Student: The target is guanylate kinase from Bradymonadales, possibly just one domain: MAVKSVKDTMKKGVLFIVCGPSGVGKTTLAQHLLESCDRLTPSVSYTTRAPRKGEVDGVDYHFVDEDAFVEMRDRDQFAEWARVHGNFYGTPVAGILQAWKDDRDVLFDIDYQGASQLQERFPEDARSVLVIPPSIQVLEKRLRGRATDADAVIAQRLDAARHELAQFELYDYIIENDDFDVALQRLTAIYQACTQQMPLFRNRMMELLGE

The starting binder is an antibody Fv: VH: EVQLQQSGPELVQPGASVKISCKTSGYTFTDYAYHWVKQSHGKSLEWIGGISTDNDKASYKQSFKDKATLTVDKSSSTAYMELNSLTSEDSAVYYCATRAFKYWGQGTLVTVSA VL: DILLTQSPAILSVSPGERVSFSCRASQSIELFLHWFQQRINGSPRLLIEYASQLESGIPSRFSGSGSGTDFTLTINSVESEDIADYYCQQFKTNLATFGSGTKLEIK

In silico complex, binder last:
Amino acid sequence: MAVKSVKDTMKKGVLFIVCGPSGVGKTTLAQHLLESCDRLTPSVSYTTRAPRKGEVDGVDYHFVDEDAFVEMRDRDQFAEWARVHGNFYGTPVAGILQAWKDDRDVLFDIDYQGASQLQERFPEDARSVLVIPPSIQVLEKRLRGRATDADAVIAQRLDAARHELAQFELYDYIIENDDFDVALQRLTAIYQACTQQMPLFRNRMMELLGE
Amino acid sequence: EVQLQQSGPELVQPGASVKISCKTSGYTFTDYAYHWVKQSHGKSLEWIGGISTDNDKASYKQSFKDKATLTVDKSSSTAYMELNSLTSEDSAVYYCATRAFKYWGQGTLVTVSA
Amino acid sequence: DILLTQSPAILSVSPGERVSFSCRASQSIELFLHWFQQRINGSPRLLIEYASQLESGIPSRFSGSGSGTDFTLTINSVESEDIADYYCQQFKTNLATFGSGTKLEIK
């Protein structure tokens, strides 16, 4: 039988994408998920923005200048990339392949543009979740609670949030973040289900069948 | 459906210039760089250069730096390569490619005849 | 400049045989290697990206392996439609480089 050897097939993992508008709490949810799931590792993106206080190169981001970023992009070294508020952000393909070699899954905290690109490039491996507020009114209240923003700025942020939420059909799953513990439990359950998807088990099944 | 449509064959005299076009459809023109590749009859592929569509910066293989000029026109979704001072050594098929060589044009035959 | 050396220049095999194509880089290019197929009178066609990642729509009989300086493209059971020239190409640097090519012939 000319069945391809299991050891010749590169091992893959879950590419777990968490999206949602600013103020919905997705970053805090993602951090708690990373703390509770040993296989899950954060994606370290490249960016052209300057480091903020406390950020560490190679840990929070790979900080590069625009020329270096564009050269990598033009060589197709990013699995997804976007320009956001005048700065580039991109996920290196090499980072994904290394995580898989290390038997790890990867968490992405990116916007809908990056999610679409990852899903197109890794359709069997990428799974996406949109975190939504209980209502637009709740999201507005949270944005206004930052007291220093003018009404025009708050209106712009709400318009951006509506635009991001309008992309909902892109995503595999939706969770509402009203009660944080419930939202985290649902997010964790979705990730755990993704770790059991059939394509990840092809090699294990060949071993079980003695092949 | 992504298509890169190149301009048709060129028969030119030595010393002339030619400008080859590469028009994109079914793909966002500004996402990735456009590359140009030379293939002389019976020979391997030779990279000429590439141009970024968001900042219009071009890079060239040293041997083509004075031979080729790469440009883009975002409004028509078209990349261009101009070859100057043509000689018989420039007779070849020229390809455009994008998204790190995932998508290729059909090729443009350039024949330089005495 | 990074040089890519392909060997052999010509592979002549019978239908159904397993065949392997070699590409060696003059310095490490990590995983930044593509494999292309070019049939007679056709444009190059991407088969494998990142040394081992099979492109969508490419038959599963094609596979790639290697990293660093030594890379291999394999066809596990050659078919008549596989008659073509095969090229490796590095994309680690701005100066994209193609190998010299290997011609596959069917006996």

Where do they meet?

Tutor: Mainly along the target's helical stretch around R73 and D74, the adjoining loop at D76 and Q77, and a hydrophobic patch at V93, A94 and L97. Antibody residues carry H: for heavy or L: for light, numbered sequentially along each chain; unprefixed residues are the target's. All structures and binding changes here are computed predictions, unconfirmed by measurement.

Student: Taking the start as our reference, what do L:F32Y and L:S52D do?

Tutor: They are predicted to boost binding, and this variant becomes the reference. L:Y32 keeps the ring's contact with Q77 but loses A94, while L:D52 rests against M10, which serine only grazed. That closer fit may help, though neither mutation is tested alone.

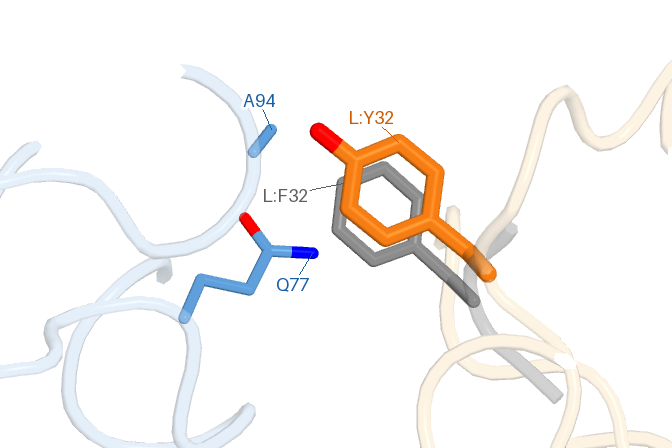
L:F32Y beside Q77 and A94, with the old side chain gray, the new one orange and target residues blue. In every panel, a dashed line is a polar contact in that particular model; the description keeps to bonds found in a majority of the models.

Student: What about H:R99F, L:L31V and L:T93S?

Tutor: Predicted affinity is far lower, with no reliable pose. In the reference, H:R99 forms a salt bridge with D76, despite lying near the positive R121, and L:L31 contacts L97. Phenylalanine cannot pair with an acid, and valine has less reach, so either could contribute.

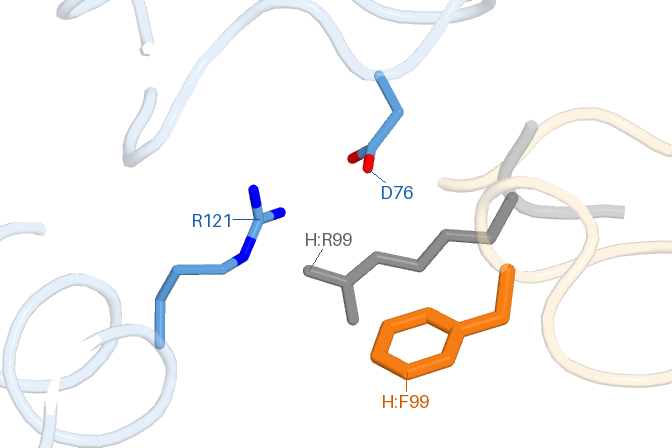
H:R99F with target residues D76 and R121.

Student: And H:R99N with L:F91L?

Tutor: This pair is predicted to diminish binding. H:N99 only brushes D76. L:L91 keeps its backbone hydrogen bond to Q77 and adds one to R75, but lacks the ring's packing against Q77. The bridge from L:E49 to R121 also disappears, and gains elsewhere, including one from L:D52 to K101, apparently cannot compensate.

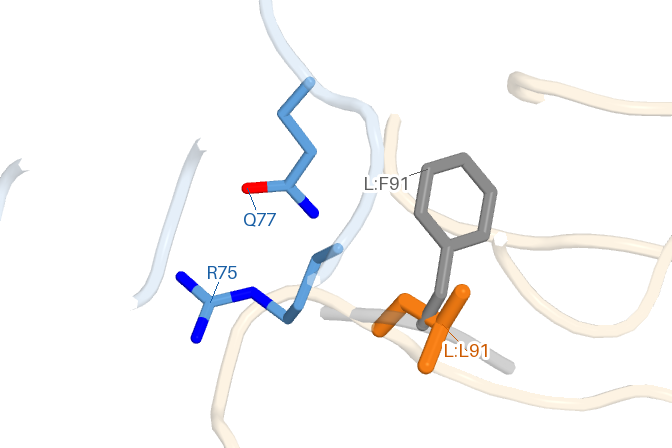
L:F91L with target residues R75 and Q77.

Student: How does the variant with H:D31T, L:D52I and L:N94G fare?

Tutor: Its predicted affinity drops sharply, and its placement is uncertain. The reference has H:D31 against W81, L:D52 against M10, and L:N94 hydrogen-bonding to E71 and R75. Glycine removes that polar side chain and may loosen the loop, but the cause is not isolated.

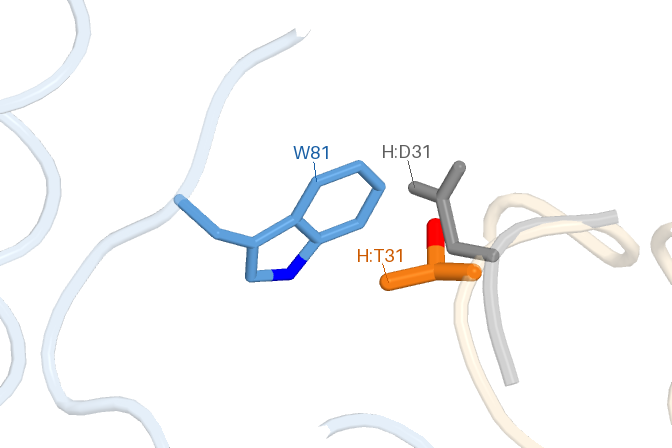
H:D31T near W81, with the variant laid onto the earlier design's pose.

Student: Suppose we make L:Y50K and L:F91T?

Tutor: They are predicted to diminish binding greatly, leaving no trustworthy pose. L:Y50 covers V93 and L97 and hydrogen-bonds to the D76 backbone, while L:F91 lies against Q77. Replacing both rings probably sacrifices packing and puts a charge beside a hydrophobic patch.

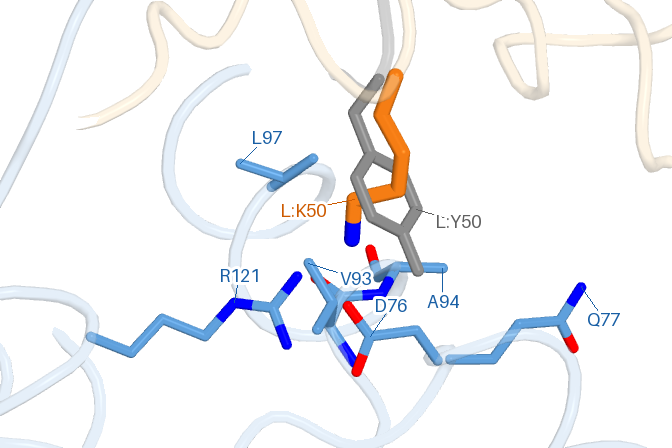
L:Y50K amid D76, Q77, V93, A94, L97 and R121, with the variant laid onto the earlier design's pose.

Student: What happens with H:A33N and H:S52N?

Tutor: Predicted affinity is about the same, so the reference stays. Both asparagines hydrogen-bond to D74, where alanine simply packed and serine hardly reached. However, H:D31 loses its W81 contact and its backbone bond to R73, perhaps cancelling the gain.

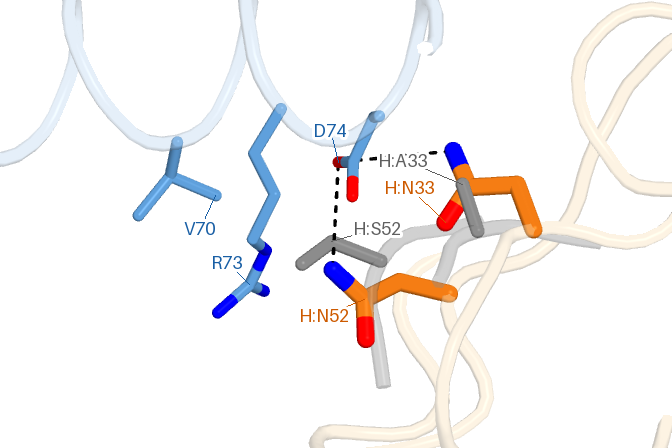
H:S52N and H:A33N with V70, R73 and D74.

Student: And H:D31S plus L:N94K?

Tutor: Predicted binding is essentially unchanged, and neither is kept. H:S31 has no steady contact, giving up R73 and W81. L:K94 trades hydrogen bonds to E71 and R75 for a salt bridge with E71. Either the changes balance or these contacts matter little.

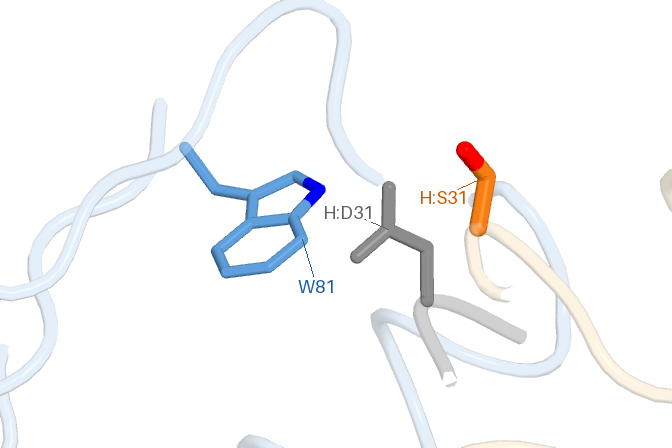
H:D31S near W81.

Student: What about H:T30S with L:Y32N?

Tutor: Predicted affinity is much lower. H:T30 only skimmed R73, so losing that touch seems minor. L:N32 hydrogen-bonds to Q77 where tyrosine packed against it, which suggests that a small amide cannot replace the broad ring here.

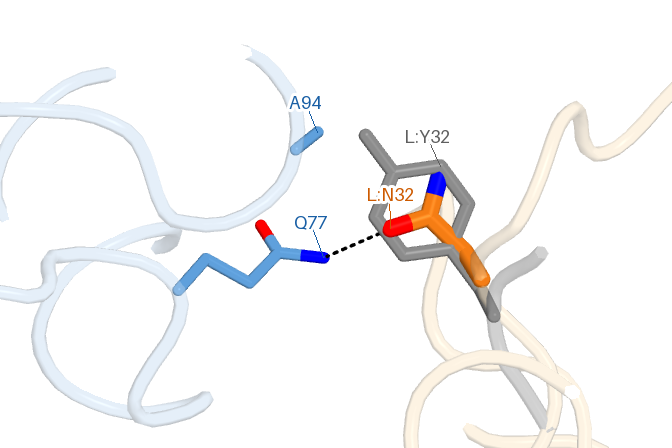
L:Y32N with Q77 and A94.

Student: How do H:R99N, L:E49D and L:Q53R turn out?

Tutor: Together they are predicted to diminish binding severely, and no dependable pose emerges. H:R99's bridge to D76 is removed again. Aspartate may be too short to preserve L:E49's bridge to R121, and arginine adds charge where L:Q53 meets the nonpolar M10 and L97.

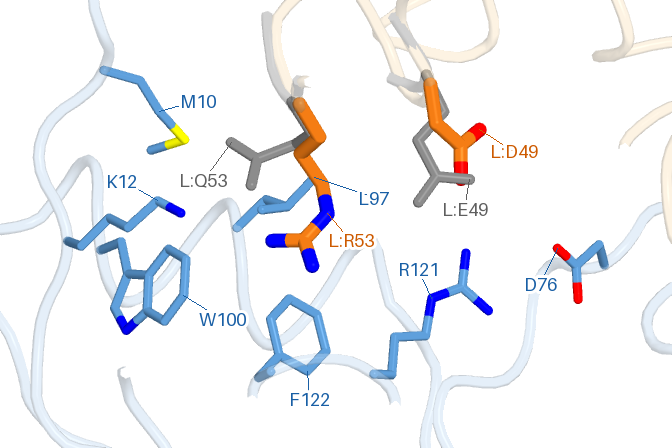
L:Q53R and L:E49D among M10, K12, D76, L97, W100, R121 and F122, with the variant laid onto the earlier design's pose.

Student: What if we try H:D31L and H:R99M?

Tutor: Predicted affinity is lower. The pose shifts: H:L31 contacts Q117 and makes a backbone hydrogen bond to W81 instead of R73, while H:M99 leans on E120. These contacts seemingly do not repay the lost D76 bridge and L:N94's lost packing against E71.

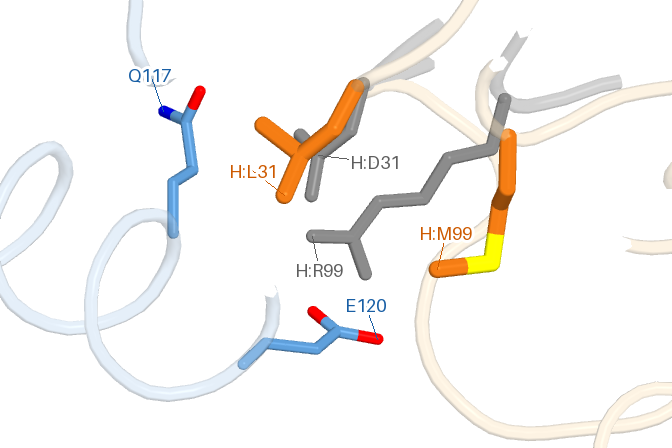
H:D31L and H:R99M with Q117 and E120, the old binder laid onto the new pose.

Student: And H:D54A, L:Y32T and L:Q53D?

Tutor: A large fall in affinity is predicted, without a credible pose. The variant removes H:D54's salt bridge to R73 and the ring against Q77, and introduces an acid beside M10 and L97. Any of these could be costly.

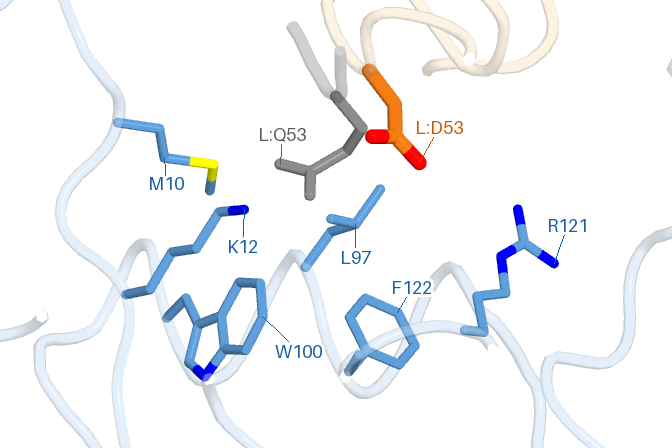
L:Q53D among M10, K12, L97, W100, R121 and F122.

Student: What comes of H:A33N, H:N55D and H:A100G?

Tutor: They are predicted to boost binding, giving a new reference. In a shifted pose, H:N33 leaves D74 to hydrogen-bond with D76 and the R73 backbone. Position H:55, previously without a steady partner, now bridges to R73. H:G100 gives up alanine's packing against R75 and D76, possibly making room for H:H35's new bond to D76. H:D54 gains W81 and R83, and L:E49 no longer crowds the like-charged D76. Since H:A33N brought no net gain alongside H:S52N, context seems to matter.

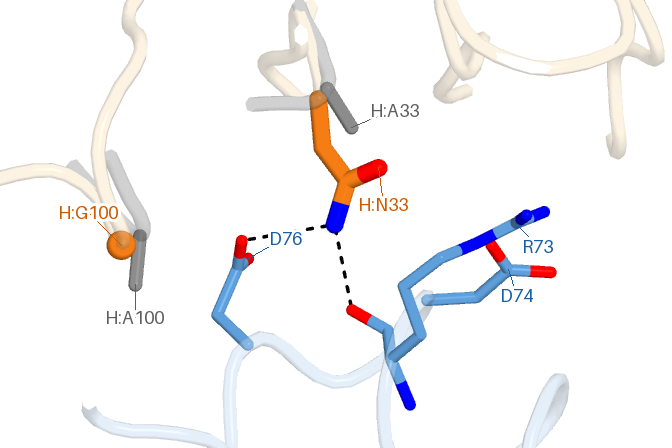
H:A33N and H:A100G with R73, D74 and D76, the old binder laid onto the new pose.

Student: What about H:Y32W, L:E49L and L:Y50N?

Tutor: Predicted affinity falls steeply, and the pose is unresolved. H:Y32 had only a glancing contact with E120. The likelier causes are losing L:E49's bridge to R121 and L:Y50's cover over V93 and L97.

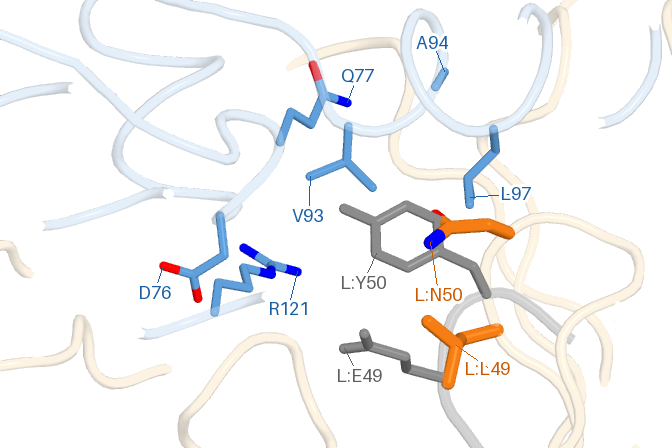
L:Y50N and L:E49L with D76, Q77, V93, A94, L97 and R121.

Student: And H:Y32S with H:D54Y?

Tutor: Predicted affinity is higher, so both are kept. H:S32 drops the faint E120 contact. H:Y54 surrenders salt bridges to R73 and R83 but nestles against W81 and F88. Aromatic packing plausibly pays because H:D55 still pairs with R73, though the two mutations are not separated.

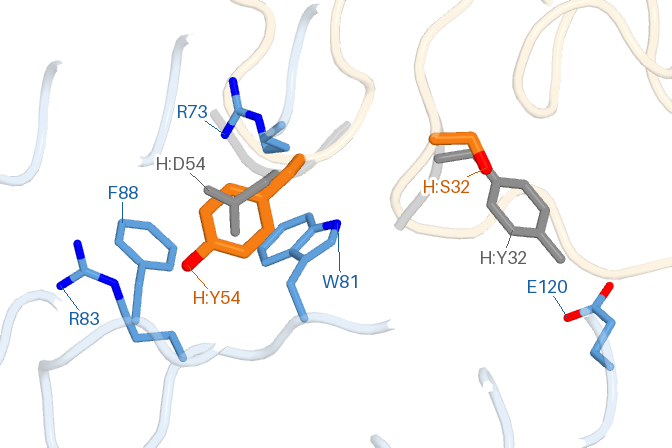
H:D54Y and H:Y32S with R73, W81, R83, F88 and E120.

Student: Which design is best overall?

Tutor: That one, with a confidently modelled interface and far higher predicted affinity than the start: VH: EVQLQQSGPELVQPGASVKISCKTSGYTFTDSNYHWVKQSHGKSLEWIGGISTYDDKASYKQSFKDKATLTVDKSSSTAYMELNSLTSEDSAVYYCATRGFKYWGQGTLVTVSA VL: DILLTQSPAILSVSPGERVSFSCRASQSIELYLHWFQQRINGSPRLLIEYADQLESGIPSRFSGSGSGTDFTLTINSVESEDIADYYCQQFKTNLATFGSGTKLEIK

It carries H:Y32S, H:A33N, H:D54Y, H:N55D, H:A100G, L:F32Y and L:S52D.

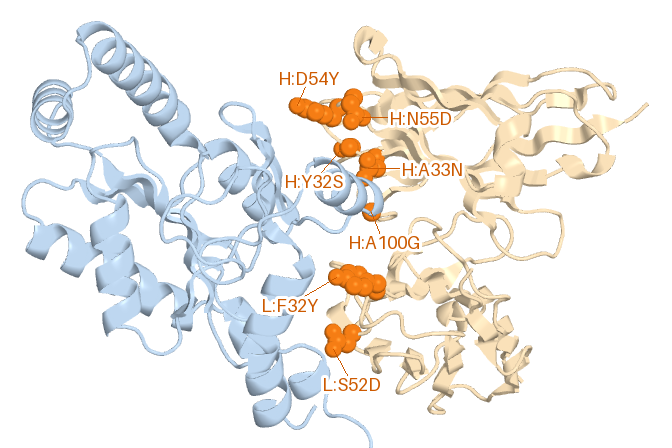
The final complex, with the target pale blue, the binder pale orange and side chains that differ from the start as orange spheres.

Student: So what does this target want?

Tutor: The predictions favor aromatic rings on three surfaces: L:Y32 and L:F91 against Q77, L:Y50 over V93 and L97, and H:Y54 against W81 and F88. They also favor hydrogen-bond donors at H:33 and H:35 for D76, acids at H:55 for R73 and L:49 for R121, and arginine at H:99, which finally pairs with E120. They argue against replacing that arginine, shrinking the light-chain rings, or adding charge at L:50 or L:53 beside L97. Because mutations come in groups, each single-position preference remains an inference.